Side-chain swaps in a minibinder against a Microbacteriaceae helix-turn-helix protein

A tyrosine on a helix near the target's N-terminus stood out in the binding site, flanked by small nonpolar and acidic side chains. The target was a helix-turn-helix protein from Microbacteriaceae, possibly a single domain of it, and the binder was a 93-residue, three-helix miniprotein. All structures and binding effects described here are model predictions, and experiments might show something different.

Target: MSLFPSENPAIYAEEAAMVDAGEVIASALEASGLSKSELAAKLNVSKSEITARLEGERNITVRKLAATLHAMGFSLGLNATEPMPDPHRQAYMSWTS

Starting binder: SRRRERIEKLKEEIQVLKEKAKELRELIKNGGASDEEIRAMFRELRVQARILPRALKEAREDPEEDEEVDEEDEEDLDNLEEEVKKLIRSLYQ

The predicted pose of the binder on its target:
């Protein structure tokens, strides 16, 4: 791993995916109106496990991500896009270089 | 040493992210950005913050052959690891 994390796009992509999976769950949870405790009960897991999924702490499997979203009334959608410049990421990259 | 240089670089990166998080909280308090902009900024901070544990693990597990584990380096890495955990947690409120 590079000593300059902002200069390793593969590692950035990996960690971004971890954060984004948690954000998809958080968005679905907000829209569903369920509490973390209610979601945990539906999935038969602990509330702390739900928190870990929300905060990107788990390298969640696709099956678990799909099951988590389904419990809240959502289907998992997947797409791959070519990398595009992100204004906030470009500002960060410029500042850290 | 190569390991010491990595530790000092990590200290700098952690301080940079702490300052960015502080600036983002001030921006939110002052109402200077849309909800979409705020969400995108938090996403970037969370991603960058998650890279730090990987970099700390690499610094601790560096396979440099002739270098013994230095107690000062281990203490610094332990302190940095705790700082990063607190930083990450703070980005989720």
């Amino acid at each position: 791993m590079s000593l300059f994390p902002s200069e390793n796009p593969a590692i950035y992509a990996e960690e971004a995916a971890m954060v984004d999976a948690g954000e998809v769950i958080a968005s679905a949870l907000e829209a569903s109106g369920l509490s973390k405790s209610e979601l945990a009960a539906k999935l038969n897991v602990s509330k702390s496990e739900i928190t870990a999924r929300l905060e990107g702490e788990r390298n969640i499997t696709v099956r678990k991500l799909a099951a988590t979203l389904h419990a809240m009334g959502f289907s998992l959608g997947l797409n791959a896009t070519e990398p595009m410049p992100d204004p906030h990421r470009q500002a960060y990259m410029s500042w850290t270089s | 040493s190569r390991r010491r240089e990595r530790i000092e670089k990590l200290k700098e990166e952690i301080q940079v992210l702490k300052e960015k998080a502080k600036e983002l909280r001030e921006l939110i308090k002052n109402g200077g950005a849309s909800d979409e902009e705020i969400r995108a900024m938090f996403r970037e901070l969370r991603v960058q913050a998650r890279i730090l544990p990987r970099a700390l693990k690499e610094a601790r597990e560096d396979p440099e052959e002739d270098e013994e584990v230095d107690e000062e380096d281990e203490e610094d890495l332990d302190n940095l690891e705790e700082e990063v955990k607190k930083l990450i947690r703070s980005l989720y409120q």

In the starting model, binder helix 2 lay across that tyrosine, Tyr12, and its neighbours Glu15, Ala16 and Val19. Helix 1 reached the target's N-terminal Leu3 and Phe4 and its C-terminal Tyr92 and Trp95. Each variant carried one or two swaps in the binder and was compared with the template, the best design up to that point.

1. Arg43Ile left predicted binding about the same. On helix 2, the arginine had hydrogen-bonded to target Tyr12, formed a salt bridge with Asp20 and packed against Glu23. Isoleucine kept only the packing. Binder Arg39 picked up a salt bridge to target Glu23 and a hydrogen bond to Ser27, which may have offset the loss. The swap was not kept.

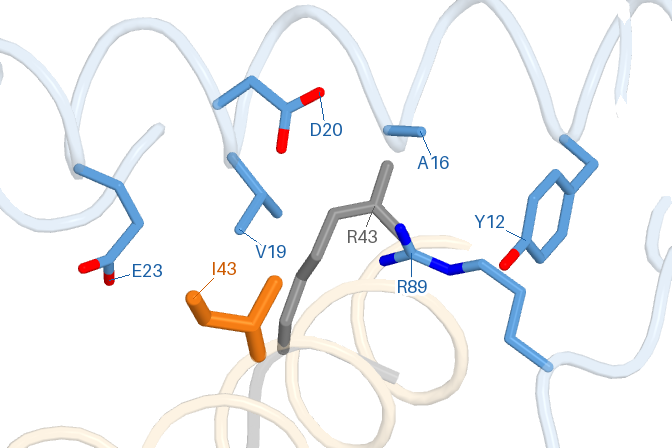
Arg43Ile near target Tyr12, Asp20 and Glu23, with the old side chain gray, the new one orange and target residues blue. The close-ups each come from a single predicted structure, whose polar contacts are dashed; the text goes by what most predictions agree on, which may be fewer bonds.

2. Arg6Tyr was predicted to boost binding. The arginine, early in helix 1, had only grazed target Leu3, whereas tyrosine rested against Met1 and Phe4. An aromatic ring probably suited these nonpolar side chains better than a flexible, charged group did. Binder Lys9 also traded its contact with target Leu3 for a salt bridge to Glu7. This variant became the template.

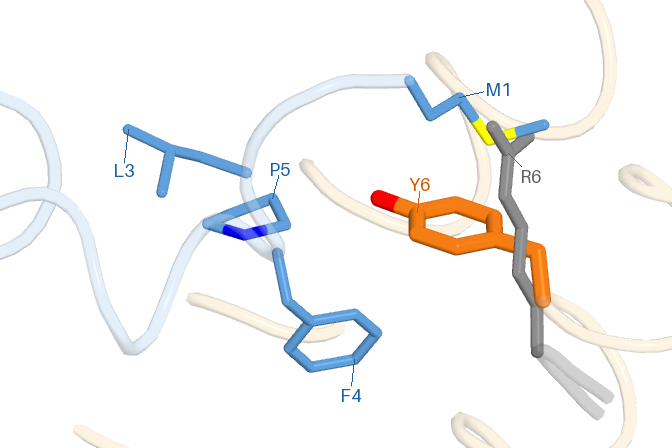
Arg6Tyr beside target Met1, Leu3, Phe4 and Pro5.

3. With Leu45His and Ile51His together, the modelled interaction became much weaker. Both sat on helix 2, where Leu45 had touched target Tyr92 and Ile51 had nestled among Pro5, Ser6, Tyr12 and Glu15. Neither histidine held a steady contact, the binder shifted, and its Tyr6 and Lys9 left target Phe4. Polar rings were probably poor substitutes for aliphatic side chains, though the two effects could not be separated. The template stayed.

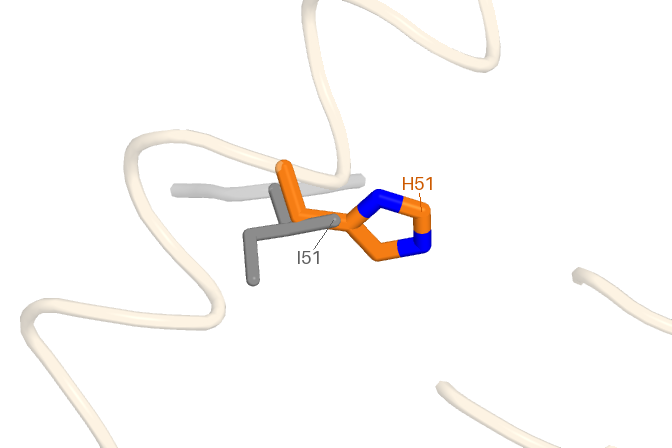
Ile51His, with the old binder laid onto the new pose and no target residue close enough to draw.

4. Leu10Tyr was expected neither to help nor to hurt. Leucine on helix 1 had packed against target Phe4, while the larger tyrosine only brushed Phe4, Pro5 and Ser6. Gains and losses elsewhere may have cancelled, as when binder Glu13 exchanged packing on target Phe4 for a hydrogen bond to Ser6. Leucine was retained.

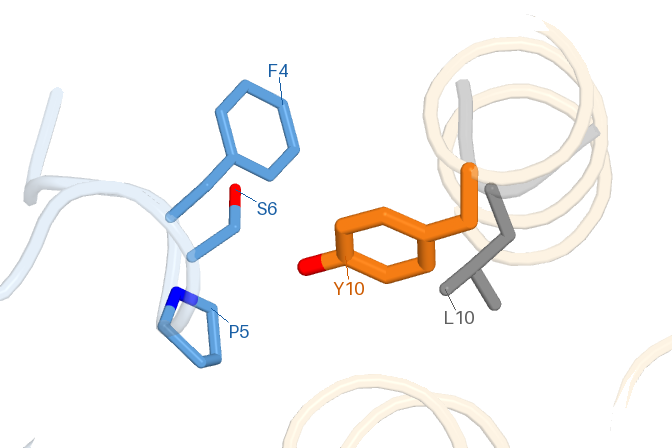
Leu10Tyr alongside target Phe4, Pro5 and Ser6.

5. Arg89Lys made little difference to predicted binding. The arginine on helix 3 had no lasting contact with the target, and lysine formed a salt bridge with target Glu55. An ion pair at the edge of an interface competes with water, which may explain why this one added so little. It was not carried forward.

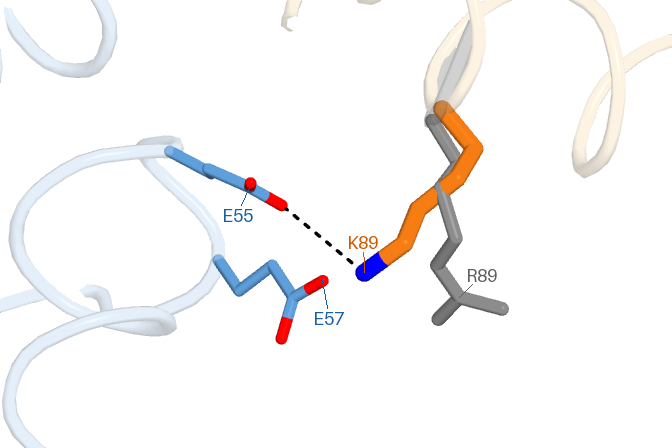
Arg89Lys near target Glu55 and Glu57.

6. The pair Arg54Glu and Ala55Leu was expected to hurt binding severely. In helix 2 of the template, Arg54 had formed salt bridges with target Glu14 and Glu15 and packed on Ile11, while Ala55 lay against Phe4 and Pro5. The variant could not be placed reliably on the target. A negative charge facing the glutamates, crowding by leucine, or both could have been responsible. Both swaps were discarded.

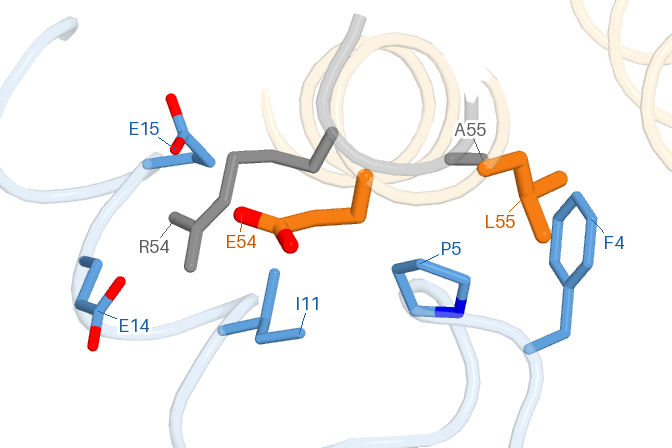
Arg54Glu and Ala55Leu laid onto the earlier design's pose, with target Phe4, Pro5, Ile11, Glu14 and Glu15.

7. After Glu44Met, the modelled interaction was essentially unchanged. Methionine preserved this helix 2 position's packing against target Tyr12, Arg89 and Tyr92. It gave up the glutamate's hydrogen bond to Tyr12 but also removed a negative charge close to target Asp86, plausibly an even trade. Binder Arg46 lost its salt bridge to target Glu23 as well. The template kept its glutamate.

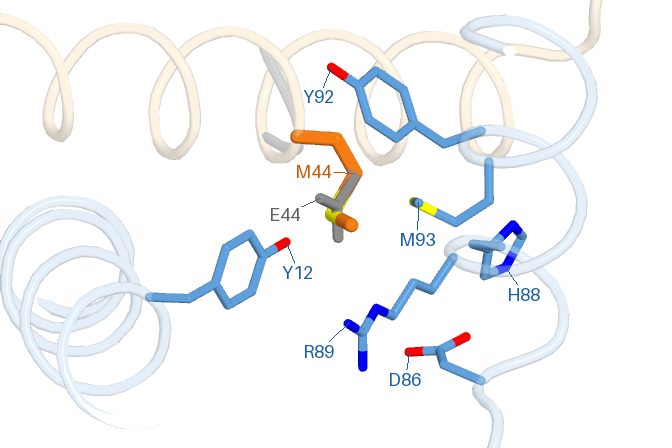
Glu44Met among target Tyr12, Asp86, Arg89 and Tyr92.

8. Ile51Val was predicted to diminish binding. Valine, one carbon smaller, still touched target Pro5, Ser6 and Glu15 and added Ile11, but it no longer reached Tyr12. This suggested that isoleucine's extra length was needed to fill the space beside the ring. Isoleucine stayed.

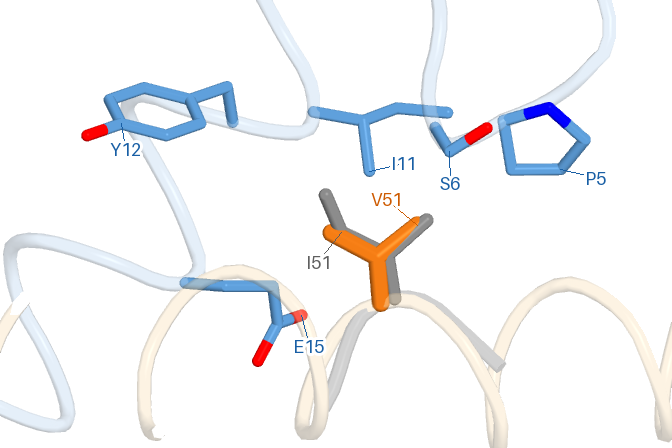
Ile51Val amid target Pro5, Ser6, Ile11, Tyr12 and Glu15.

9. Combining Val47Asp with Ala55Arg sharply weakened the modelled interaction. Val47 had occupied the middle of the helix 2 interface, against target Tyr12, Glu15, Ala16 and Val19, and no dependable binding arrangement emerged for the variant. Aspartate would have buried a charge next to target Glu15, and arginine may not have fitted where alanine met target Phe4 and Pro5. Either could have caused the drop, and neither was kept.

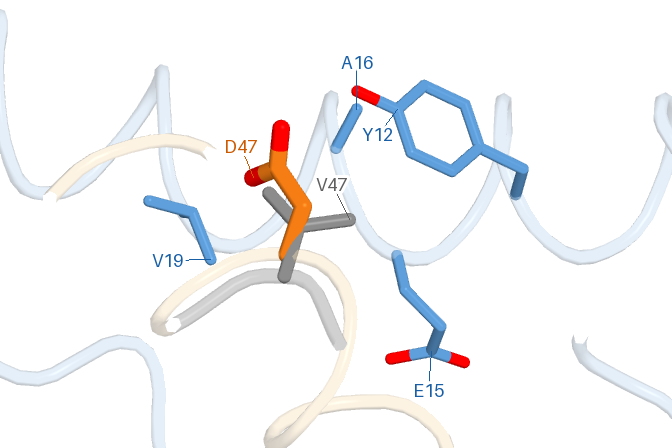
Val47Asp laid onto the earlier design's pose, with target Tyr12, Glu15, Ala16 and Val19.

10. Arg46Asn was expected to hurt binding. Both side chains packed on target Val19 from helix 2, but the short, neutral asparagine could not reproduce the salt bridge to target Glu23. That loss may have contributed, although the same bridge had vanished in variant 7 at no clear cost, so the contacts were only a partial explanation. Arginine was retained.

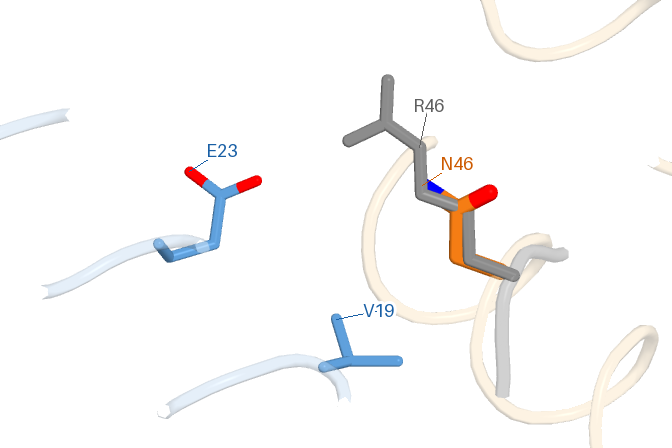
Arg46Asn next to target Val19 and Glu23.

11. Tyr6Glu with Glu23Gln gave a weaker modelled interaction. These helix 1 positions lost their respective contacts with target Met1 and Phe4 and with target Trp95. The binder shifted, its Lys9 and Leu10 leaving target Phe4 while its Glu13, Leu17 and Leu52 met target Leu3. The result agreed with variant 2 in favoring a ring over a charge at position 6, though Glu23Gln may have played a part. The template was unchanged.

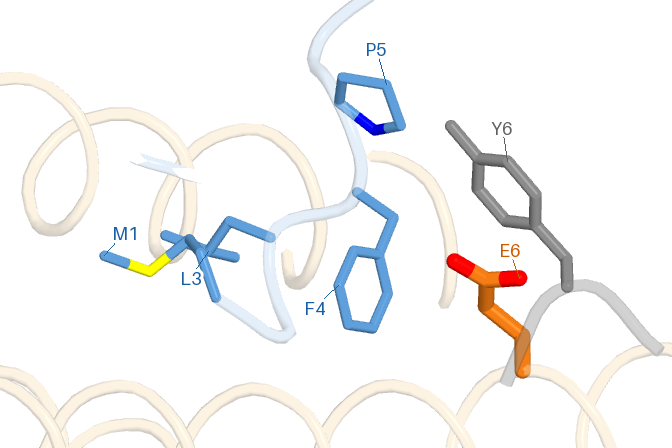
Tyr6Glu with target Met1, Leu3, Phe4 and Pro5.

12. Glu13Leu plus Ile51Lys was predicted to diminish binding greatly. Glu13 on helix 1 had leaned on target Phe4, and the variant yielded no trustworthy placement from which to read new contacts. Forcing a charged lysine into isoleucine's niche by target Pro5 and Tyr12 seemed the likelier cause, given the other swaps at position 51, but neither change was tested alone. Both were dropped.

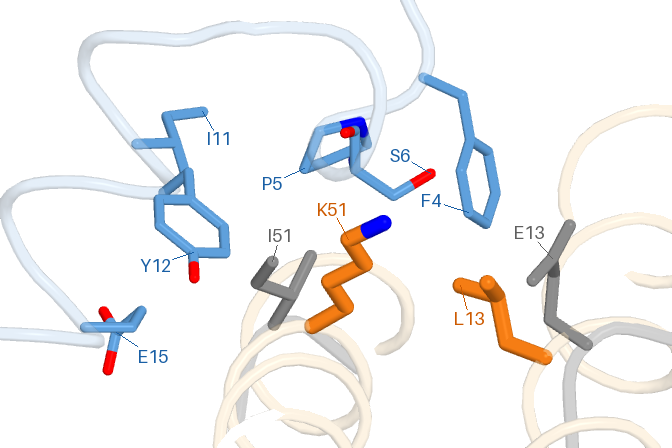
Ile51Lys and Glu13Leu laid onto the earlier design's pose, with target Phe4, Pro5, Ser6, Tyr12 and Glu15.

13. Arg54Trp on its own was expected to hurt binding badly. Tryptophan still touched target Ile11 but lost the salt bridges to Glu14 and Glu15, and neighbouring binder Ala55 came away from target Pro5. Along with variant 6, this suggested that the acidic patch called for a positive charge, which nonpolar bulk could not replace. Arg54 stayed.

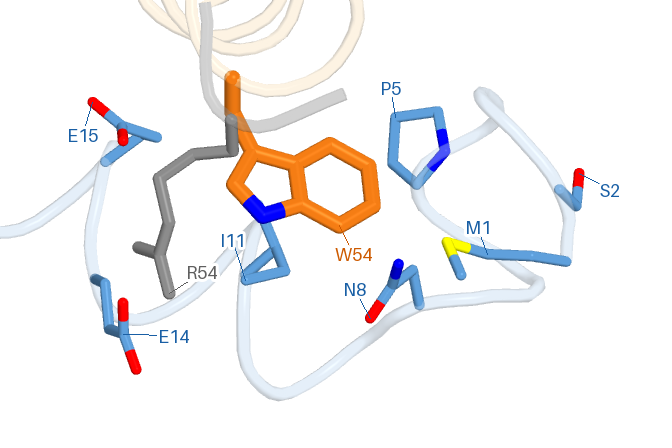
Arg54Trp near target Pro5, Ile11, Glu14 and Glu15.

14. With Arg39Lys and Val47Ile, both on helix 2, the modelled interaction grew stronger. Arg39 had made no consistent contact, whereas lysine packed on target Glu23 and formed a salt bridge with it, as binder Arg46 lost its own. Isoleucine touched the same target residues as valine (Tyr12, Glu15, Ala16 and Val19), perhaps filling the space more snugly. Binder Leu17 also gained contact with target Tyr92. The gain could not be assigned to either swap, and both entered the new template.

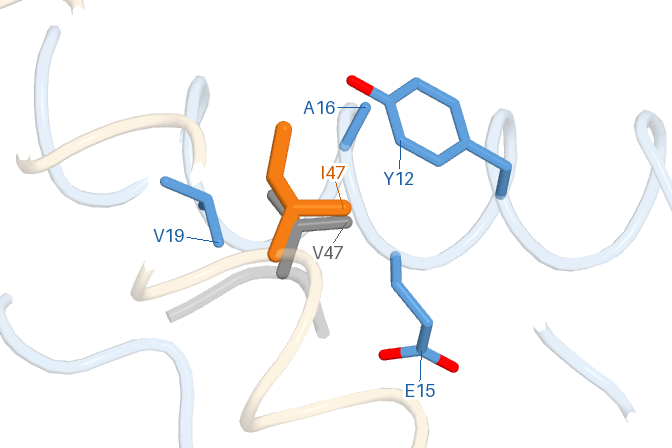
Val47Ile against target Tyr12, Glu15, Ala16 and Val19.

15. Ala59Val had no appreciable effect on predicted binding. Alanine, late in helix 2, had scarcely reached target Met1, and valine made no steady contact. Binder Asp62 lost its contact with target Met1, and binder Tyr92 its hydrogen bond to the target Glu55 backbone. These peripheral interactions apparently counted for little. The swap was not adopted.

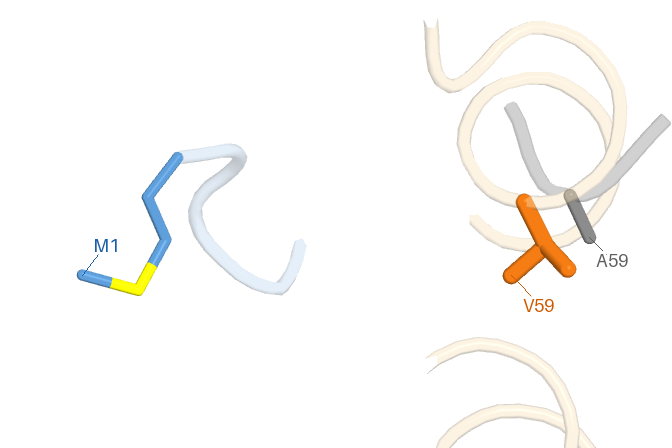
Ala59Val near target Met1.

16. Ile51Val, now beside Ile47, was predicted to diminish binding. As in variant 8, valine held on to target Pro5, Ser6 and Glu15 but lost Tyr12. Binder Leu17 also slipped off target Tyr92. The larger neighbour at position 47 apparently could not make up for the missing carbon, and Ile51 was retained.

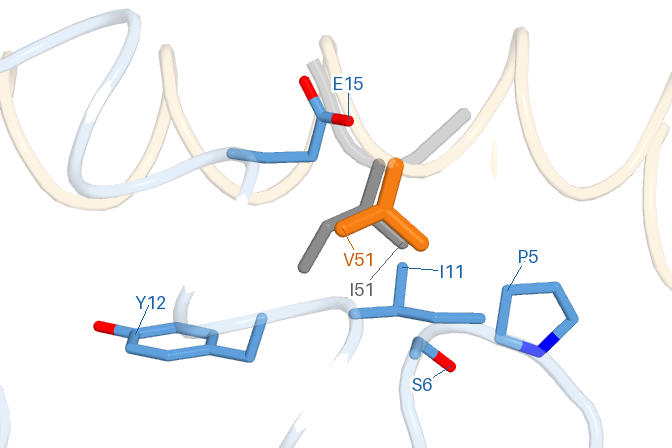
Ile51Val with target Pro5, Ser6, Ile11, Tyr12 and Glu15.

The best design overall was variant 14, carrying Arg6Tyr, Arg39Lys and Val47Ile. It was predicted to bind far better than the starting design, and its interface was modelled with confidence.

Final binder: SRRREYIEKLKEEIQVLKEKAKELRELIKNGGASDEEIKAMFRELRIQARILPRALKEAREDPEEDEEVDEEDEEDLDNLEEEVKKLIRSLYQ

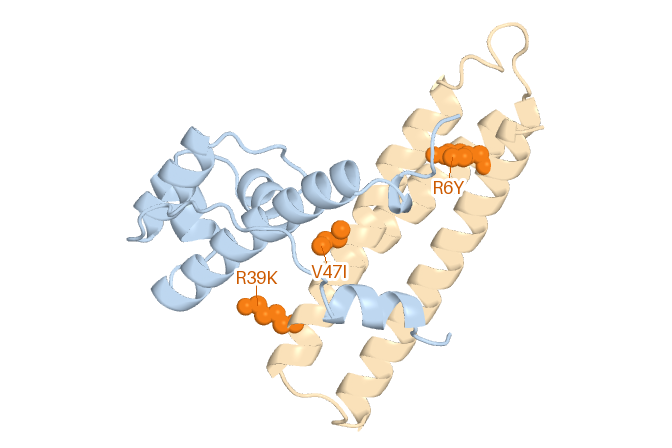
The whole final complex, with the target pale blue, the binder pale orange and side chains that differ from the start as orange spheres.

Taken together, the predictions favored a binder that covered target Tyr12 and its surroundings with branched aliphatic side chains, namely isoleucine at position 51 and isoleucine or valine at 47. They favored positive charges around this core: Arg54 facing target Glu14 and Glu15, and Arg46 and Lys39 near Glu23, although lysine's benefit was seen only together with Ile47. Binder Arg50, never varied, also paired with target Glu15. An aromatic ring at position 6 suited target Met1 and Phe4, while positions 10, 43, 44, 59 and 89 tolerated the swaps tried without gain.

The predictions argued against shortening Ile51 or replacing Arg46 or Arg54 with the uncharged residues tried. On the less direct evidence of paired swaps, they also disfavored polar or charged groups at 45, 47 and 51, acidic residues at 6 and 54, and bulk in place of Ala55.